# Reshaping a nanobody against a tRNA methyltransferase

The target was tRNA (cytidine(34)-2'-O)-methyltransferase from Pseudomonadota.

Target sequence: MFDIVLVHPEIPPNTGNVIRLAANTGARLHLVEPLGFTLEDKQLKRAGLDYHDLATMQVHPSWPACRVALQGKPTYAFTSRAHQLYTDIRYGADDAFVFGAEAQGLPEKILGEFPAERRVRLPMRPGNRSLNLSNAVAIVVYEAWRQQGFR

Starting nanobody, numbered sequentially rather than by an antibody scheme: QVQLVESGGGVVQPGRSLRLSCAASGFIFIITYMGWYRQAPGKQRELVASISSNGINKNYADSVKGRFTISRDNSKNTMYLQMNSLKPEDTAVYYCARREPRAKPGEPPKYYWGQGTQVTVSS

Predicted complex (target, then binder):
């Protein structure tokens, strides 16, 4: 089972899309405070989400609390500043994928915990803006799941 | 509308047990950190136990470790506190607490409180 981690997500529709993605792919979802929005029942219902979609989601007060919940499993940070492409990695069945905030990405303190071999990027054409958070998560999860034979 | 309704308090002799329940509604319980706090007369409200949304991460005040057990049933939107080996110093009003996720760095967490249930331990 993959774990998806969103650190300090800022935009409710992006988080809503990732919640559905996690539910559809059987991944666990972790949100790390602060969140740039309030989790309210109305906003989640407007996104078409129900309690079944939320069953494997957790909200953590801090990155250290989230790290404990990951139990030392192989963990990758996704950042435009990494040298390894997301397709260069050989993913395990239970790997964790860590993504930063929409505007600022991962905080340096958190990113600094990842050695170079655990930092990964998605390619983009030169001069382009960052990928939308939910799109980046979907691309990574489906590549890792493809490597697992979609089992 | 957020509602937290405590039950299970009462008057008991030292060494006895009580089980508190907190019925929750008006928010998404299964993603929410929950906790029990207590306030003795003339003292500040203090954390007794907290539990993560999935029930795996639990934290206890030193004064209750080994005697109290926090749990939750996400299918019933209910949190519990099993209080064993009760002592007179456990006498307090016990509050169910919902922790709201922080929206900004450095902001203290916001809590929503129930009405409280009285626990009295006396001979």
């Amino acid at each position: 089972m993959f774990d998806i981690v969103l650190v300090h997500p800022e935009i409710p529709p992006n988080t809503g899309n990732v919640i559905r993605l996690a539910a559809n792919t059987g991944a666990r979802l972790h949100l790390v405070e602060p969140l740039g929005f309030t989790l309210e029942d109305k906003q989640l219902k407007r996104a078409g989400l129900d309690y079944h979609d939320l069953a494997t989601m957790q909200v953590h007060p801090s990155w250290p609390a989230c790290r404990v919940a990951l139990q030392g499993k192989p963990t990758y940070a996704f950042t435009s500043r990494a040298h390894q492409l997301y397709t260069d990695i050989r993913y395990g069945a239970d790997d964790a994928f860590v993504f930063g905030a929409e505007a600022q990405g991962l905080p340096e303190k958190i990113l600094g915990e990842f050695p170079a071999e655990r930092r990964v990027r998605l390619p983009m054409r030169p001069g382009n803006r960052s990928l939308n958070l939910s799109n980046a998560v979907a691309i990574v999860v489906y590549e890792a799941w493809r490597q697992q034979g979609f089992r | 509308q957020v509602q937290l309704v405590e039950s299970g308090g009462g008057v008991v002799q030292p060494g006895r047990s009580l089980r508190l329940s907190c019925a929750a509604s008006g928010f998404i319980f299964i993603i929410t950190y929950m906790g029990w706090y207590r306030q003795a007369p003339g003292k500040q409200r203090e954390l007794v136990a907290s539990i993560s949304s999935n029930g795996i991460n639990k934290n206890y005040a030193d004064s209750v470790k080994g005697r109290f057990t926090i749990s939750r049933d996400n299918s019933k939107n209910t949190m519990y506190l099993q209080m064993n080996s009760l002592k007179p110093e456990d006498t307090a009003v016990y509050y169910c607490a919902r922790r709201e996720p922080r929206a900004k760095p450095g902001e203290p967490p916001k809590y929503y409180w129930g009405q409280g249930t009285q626990v009295t331990v006396s001979s």

Every structure and effect on binding described here was computed, not measured in an experiment.

## Trial 1: P101I

Pro101, in the nanobody's CDR3 loop, rested against target Glu33, Leu35 and Val59. Its replacement with isoleucine was predicted to be harmful. The variant could not be placed on the target with confidence, leaving no new contacts to inspect. Proline's rigid ring may have helped shape the loop in this particular sequence.

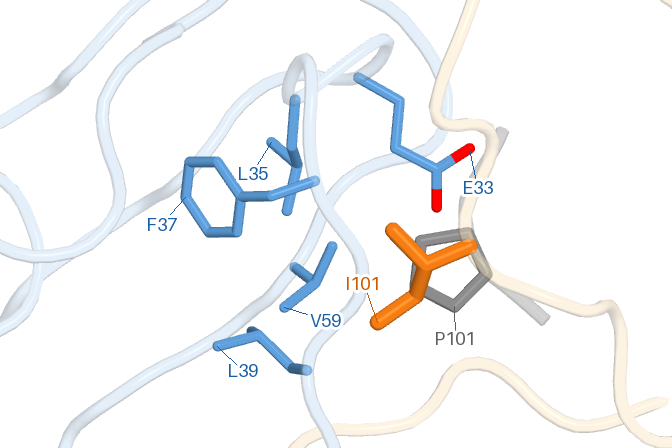
P101I beside target Glu33, Leu35 and Val59, with the old side chain in gray, the new one in orange and target residues in blue. The close-ups each come from a single predicted structure, whose polar contacts are dashed; the discussion ignores those that don't recur across predictions.

## Trial 2: I31S, Y33W and S53L

In CDR1, Ile31 nestled against target Leu39, Leu54 and Met57, while Tyr33 grazed target Val59, His60 and Pro61. Ser53 in CDR2 skimmed the target strand from Met57 to Val59.

The prediction for this trio was harmful, and no reliable complex emerged. Serine would offer little to the hydrophobic patch around Ile31, though the two bulkier replacements could also have been responsible.

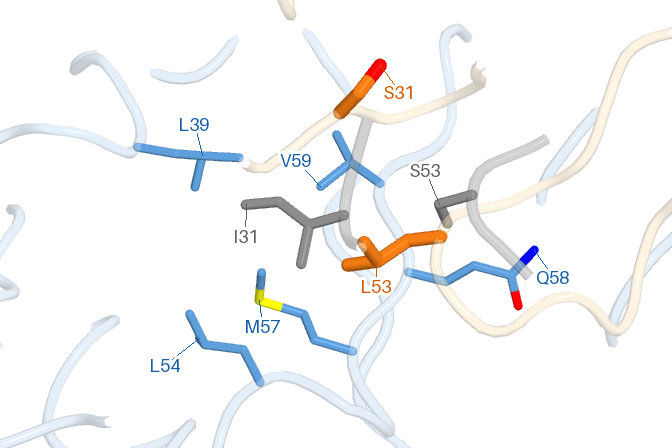
I31S and S53L with target Leu39, Leu54, Met57, Gln58 and Val59.

## Trial 3: I56D

Ile56 in CDR2 had no lasting contact with the target. Aspartate here was predicted to be helpful, and the variant became the running best. The new residue made no steady contact either, so the contacts did not explain the gain.

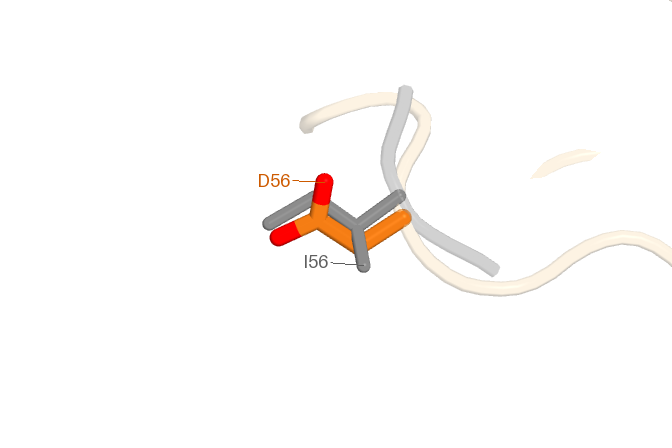
I56D, with no target residue close enough to be drawn.

## Trial 4: A103L

Ala103 in CDR3 brushed target Pro34, Leu35 and Gly36. Enlarging it to leucine was predicted to be harmless but no improvement, and the replacement was set aside. Leucine reached target Phe37 and Thr38, but that extra packing apparently added little by itself.

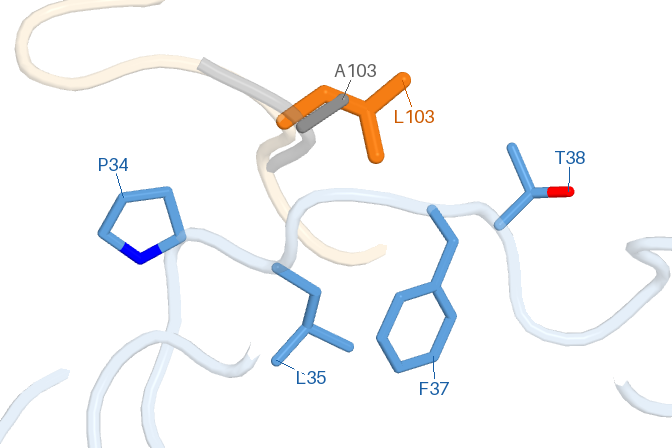
A103L near target Pro34, Leu35, Phe37 and Thr38.

## Trial 5: K104H

The neighboring Lys104 lay at the fringe of target Pro34 and Leu35. Modelling found histidine harmful in its place, so lysine stayed. The ring made only glancing contact with the same residues and with target Gly36, which gave no clear reason for the loss.

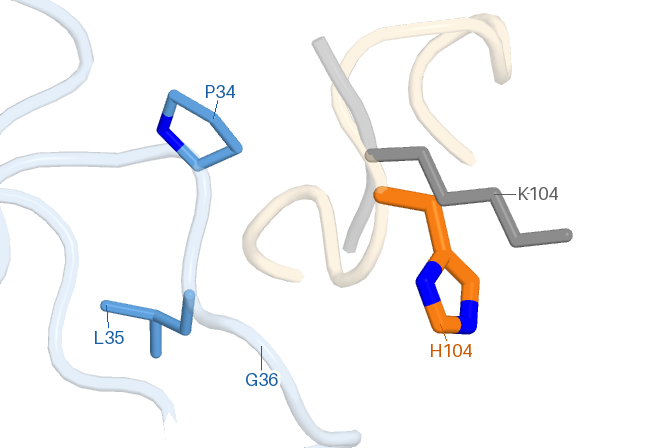
K104H next to target Pro34, Leu35 and Gly36.

## Trial 6: E100K, P101I and A103L

In CDR3, Glu100 sat near another negative charge, target Glu40. Pro101 leaned on target Glu33, Leu35, Leu39 and Val59, and Ala103 grazed the target loop from Pro34 to Gly36.

Together, the replacements were predicted to be helpful, and all three joined I56D in the running best. Lys100 lightly touched target Glu33, Ile101 lay against target Glu33 and Leu35, and Leu103 covered target Phe37 and Thr38. In CDR1, Ile31 gained packing and a backbone-to-backbone hydrogen bond with target Val59, and Tyr33 hydrogen-bonded to target His60. Meanwhile, Asn54 lost its hydrogen bond to target Gln58, and Arg102 its salt bridge to target Glu33.

Relief of charge repulsion was a plausible reason, since neither P101I nor A103L had helped alone. E100K was never tried alone, however, so the credit belonged to the combination.

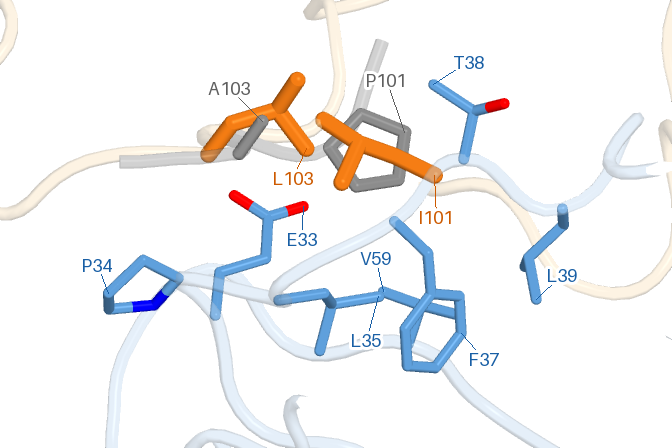
P101I and A103L among target Glu33, Leu35, Phe37, Thr38 and Val59.

## Trial 7: I30L, Y33I and S52T

Ile30 in CDR1 sat against target Tyr51 and Leu54. Tyr33 lay across target Val59, His60 and Pro61, hydrogen-bonding to the histidine, and Ser52 in CDR2 just reached target Gln58.

This set was predicted to be harmful. Leu30 kept the old contacts and added target Ala55, but Ile33 held only target Pro61, and Thr52 had no steady partner. Ile31 also lost its hold on target Val59. Removing tyrosine's ring and hydroxyl probably loosened the fit along the target strand.

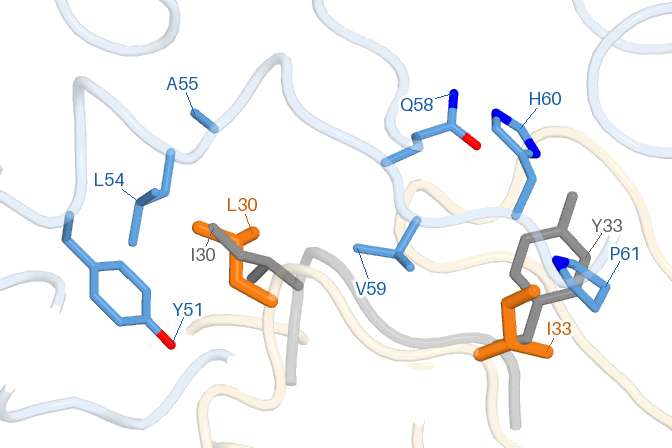
Y33I and I30L with target Tyr51, Leu54, Val59, His60 and Pro61.

## Trial 8: I30R, Y33Q and L103F

Ile30 touched target Tyr51 and Leu54, Tyr33 covered target Val59 through Pro61, and Leu103 met target Phe37 and Thr38. Changing all three was predicted to be very harmful, with no dependable binding arrangement. Putting polar side chains at two CDR1 packing positions may have been costly, but their effect could not be separated from that of Phe103.

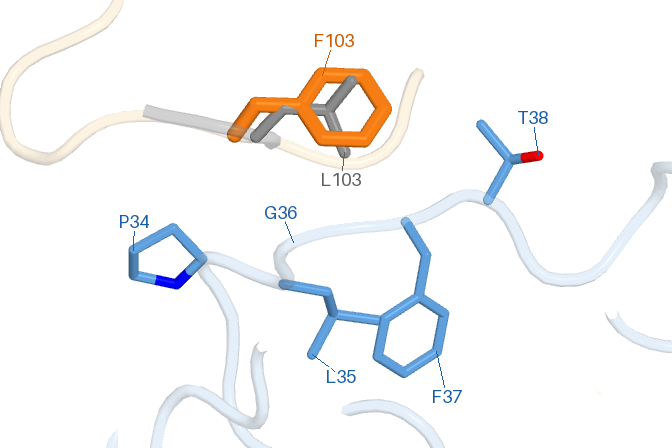
L103F beside the target loop from Pro34 to Thr38.

## Trial 9: N54S, K100E and K104R

Asn54 in CDR2 rested on target Gln58, while Lys100 and Lys104 skimmed target Glu33 and Pro34, respectively. The computed effect of these replacements was harmful.

Ser54 gained a hydrogen bond to target Gln58, Arg104 stayed peripheral, and Glu100 made no steady contact. Ile31 lost its backbone bond to target Val59, and Tyr33 its packing against target Val59 and His60. Returning a negative charge to this acidic neighborhood may have outweighed the new hydrogen bond.

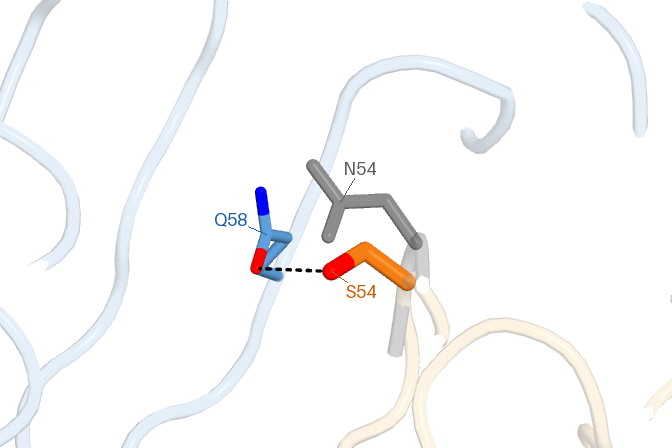
N54S beside target Gln58.

## Trial 10: N57L

Asn57 in CDR2 scarcely reached Val68 and Ala69 on a target helix. Leucine was predicted to be harmless, with no real benefit, and the running best kept asparagine. Leu57 settled against both helix residues, a sensible hydrophobic match, but Ile31 lost its packing on target Val59, perhaps cancelling the gain.

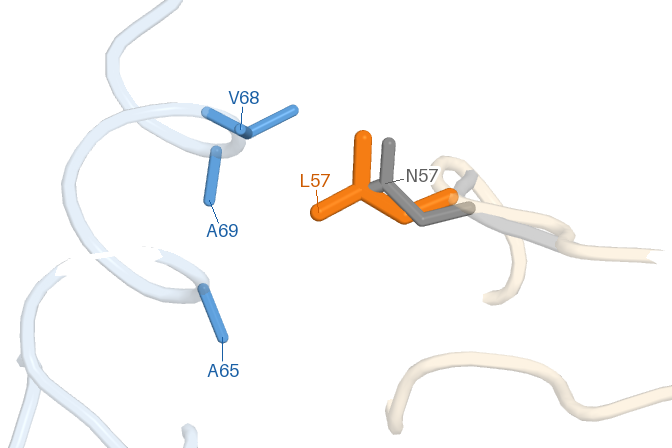
N57L facing target Ala65, Val68 and Ala69.

## Trial 11: Y33I, N57Y and I101P

Tyr33 spanned target Val59 to Pro61, Asn57 grazed target Val68 and Ala69, and Ile101 pressed on target Glu33 and Leu35. The combination came out as very harmful in the prediction, and its position on the target was uncertain. Y33I had now appeared in two losing sets, making it a suspect without isolating it.

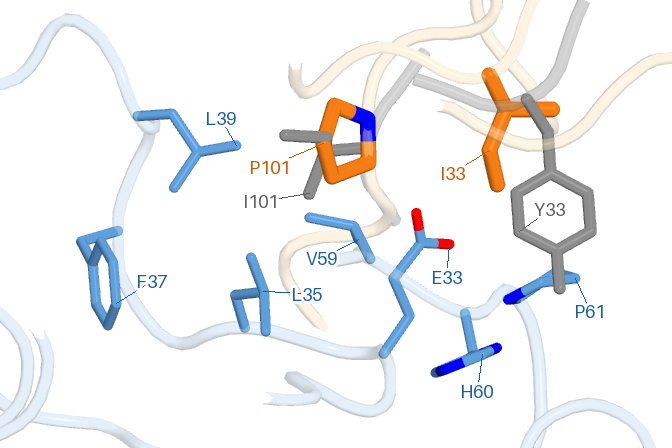
Y33I and I101P with target Glu33, Leu35, Val59, His60 and Pro61.

## Trial 12: I30Y, S52L and R98S

Ile30 lay on target Tyr51 and Leu54, Ser52 brushed target Gln58, and Arg98 in CDR3 had no consistent partner. Replacing them was predicted to be highly harmful. No trustworthy complex was available to show why, though crowding by larger side chains and the loss of a positive charge were both possible.

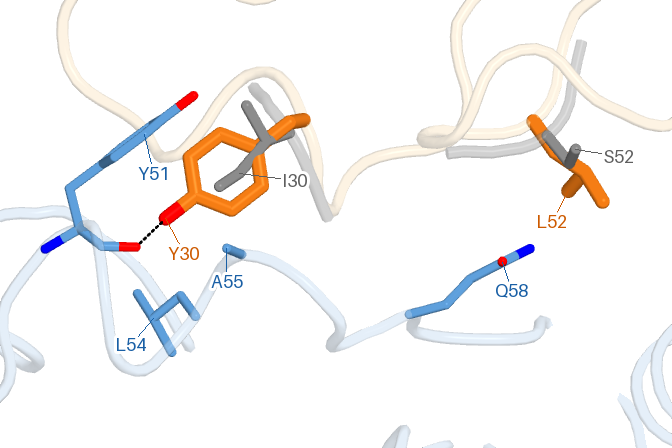
I30Y and S52L near target Tyr51, Leu54, Ala55 and Gln58.

## Trial 13: I30Q, Y33L and N57Y

These replacements affected Ile30 on target Tyr51 and Leu54, Tyr33 on target Val59 through Pro61, and Asn57 at the edge of target Val68 and Ala69. They were predicted to be harmful.

Tyr57 packed against target Ala69 and hydrogen-bonded to its backbone. However, Gln30 kept only target Tyr51, Leu33 hardly reached target Pro61, and Ile31 let go of target Val59 while gaining target Leu54. The helix contact apparently could not make up for the losses in CDR1.

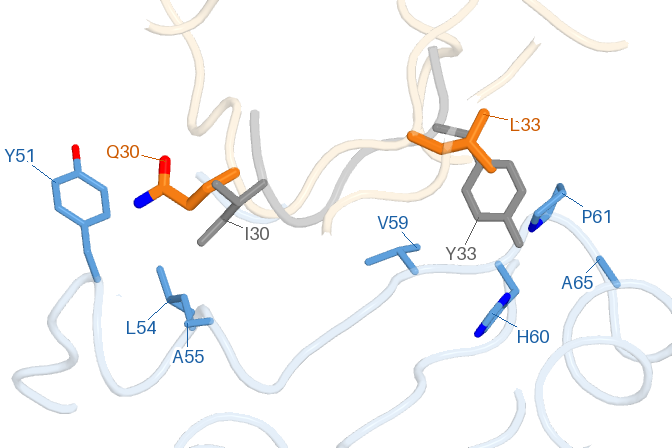
Y33L and I30Q with target Tyr51, Leu54, Val59, His60 and Pro61.

## Trial 14: G26S, N57L and K104H

Gly26 in CDR1 had no stable target contact, Asn57 skimmed target Val68 and Ala69, and Lys104 grazed target Pro34. This combination was predicted to be very helpful, and all three replacements entered the running best.

Ser26 hydrogen-bonded to target Asp41, as did the backbones of nanobody Phe27 and Ile28. Leu57 lay against target Val68 and Ala69, while His104 remained peripheral. Ile31 traded target Leu39 for Leu54, Leu103 left target Thr38, and Arg102 lost a hydrogen bond to the backbone of target Glu33.

Because N57L alone had been neutral and K104H harmful in an earlier design, the network around target Asp41 was the likeliest explanation. A carboxylate readily accepts hydrogen bonds from hydroxyl and backbone NH groups. Still, no variant isolated G26S.

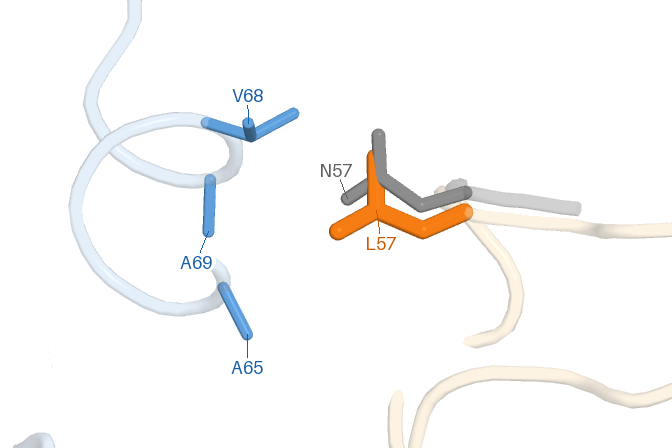
N57L alongside target Ala65, Val68 and Ala69.

## Trial 15: S26G, Y33E and L57Y

Ser26 bonded to target Asp41, Tyr33 engaged target His60 and Pro61, and Leu57 covered target Val68 and Ala69. The predicted effect of replacing them was very harmful.

Tyr57 kept the helix packing and added hydrogen bonds to its backbone, but the bonds to target Asp41 vanished, and the new glutamate only brushed target Pro61. Weakening two parts of CDR1 at once probably dominated the result.

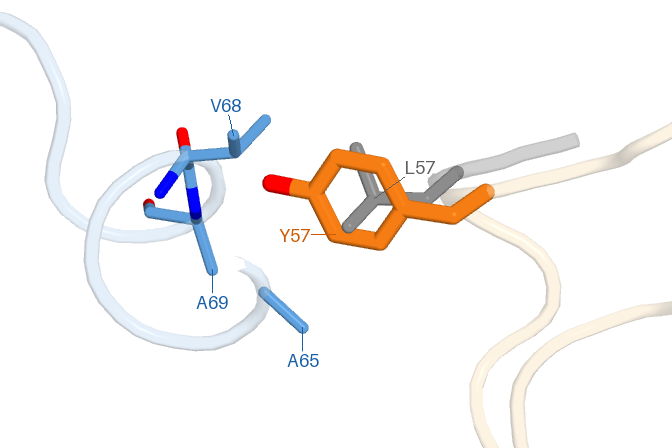
L57Y facing target Ala65, Val68 and Ala69.

## Trial 16: R102I

Arg102 in CDR3 lay along target Glu33 and Pro34. Its backbone hydrogen-bonded to target Glu33 and Leu35, and its side chain to the backbone of target Pro61.

This single replacement was predicted to be severely harmful. Ile102 preserved the backbone bonds and local packing but lost the bond to target Pro61. Elsewhere, Ile101 slipped off target Val59, and Ile28 off target Leu44. Arginine's long side chain and polar tip likely tied the loop to a spot that isoleucine could neither reach nor hydrogen-bond to.

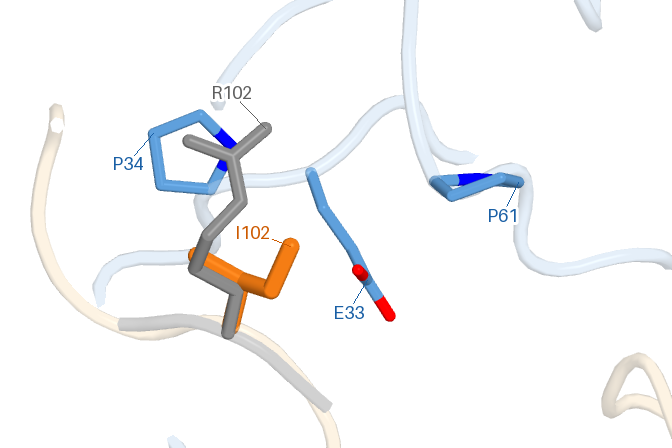
R102I with target Glu33, Pro34 and Pro61.

## Trial 17: S26G, L57N and K100E

Three positions returned to their starting residues: Ser26, bonded to target Asp41; Leu57, resting on target Val68 and Ala69; and Lys100, grazing target Glu33. The reversal was predicted to be very harmful.

The network around target Asp41 disappeared, Asn57 scarcely met the helix, and Ile31 lost its backbone bond to target Val59. Glu100 lightly touched target Glu33, so charge repulsion may have compounded those losses.

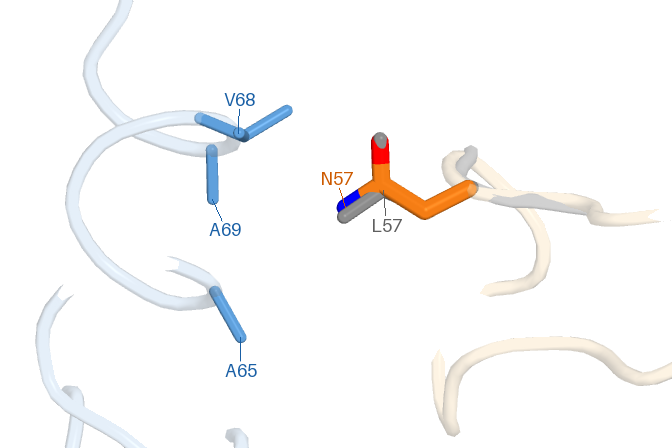
L57N near target Ala65, Val68 and Ala69.

## Trial 18: S26G, Y33E and R102A

The side chains of Ser26, Tyr33 and Arg102 hydrogen-bonded to target Asp41, His60 and the Pro61 backbone, respectively. Their joint replacement was computed to be highly harmful.

All those bonds were lost, although Ala102 kept its backbone bonds to target Glu33 and Leu35, and Asn54 regained a hydrogen bond to target Gln58. What remained seemed unable to stand in for the missing side chains.

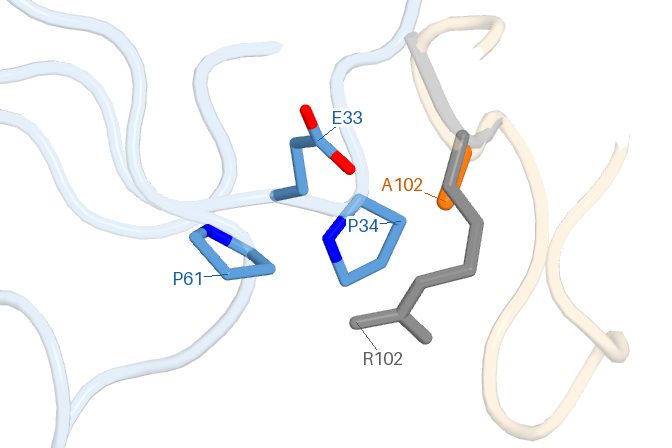
R102A with target Glu33, Pro34 and Pro61.

## The final design: G26S, I56D, N57L, E100K, P101I, A103L and K104H

The best design overall came from trial 14 and was predicted to bind far better than the starting nanobody, with a confidently modelled interface.

Final sequence: QVQLVESGGGVVQPGRSLRLSCAASSFIFIITYMGWYRQAPGKQRELVASISSNGDLKNYADSVKGRFTISRDNSKNTMYLQMNSLKPEDTAVYYCARRKIRLHPGEPPKYYWGQGTQVTVSS

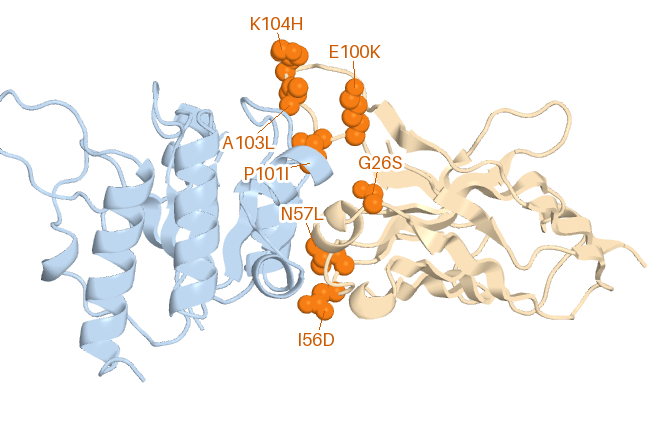
The whole final complex, with the target in pale blue, the nanobody in pale orange and side chains that differ from the start as orange spheres.

## What this target wants from a binder

In CDR1, the predictions favored a small hydrogen-bond donor, Ser26, beside target Asp41. Hydrophobic Phe27, Ile28, Ile30 and Ile31 covered the patch formed by target Leu39, Leu44, Tyr51, Leu54, Met57 and Val59. Tyr33 supplied a ring and a hydrogen bond at target His60 and Pro61. Every variant that replaced it fared worse, though always alongside other replacements.

In CDR3, Arg102 had the clearest support, with a side chain able to reach the target Pro61 backbone. Arg98 and Arg99 formed salt bridges with target Glu40 and Glu33, consistent with a preference for lysine over glutamate at position 100. Hydrophobic Ile101 and Leu103 suited target Leu35 and Phe37 in the combination that included Lys100.

In CDR2, polar Ser53 and Asn54 met target Gln58, Leu57 matched target Val68 and Ala69, and Asp56 was favored for reasons the contacts did not reveal.

The predictions argued against shortening Arg102, giving up Tyr33, putting polar residues at positions 30 and 31, or placing an acid at position 100. They favored keeping the hydrogen bonds to target Asp41, Val59, His60 and Pro61 over adding contacts at the edges of the site.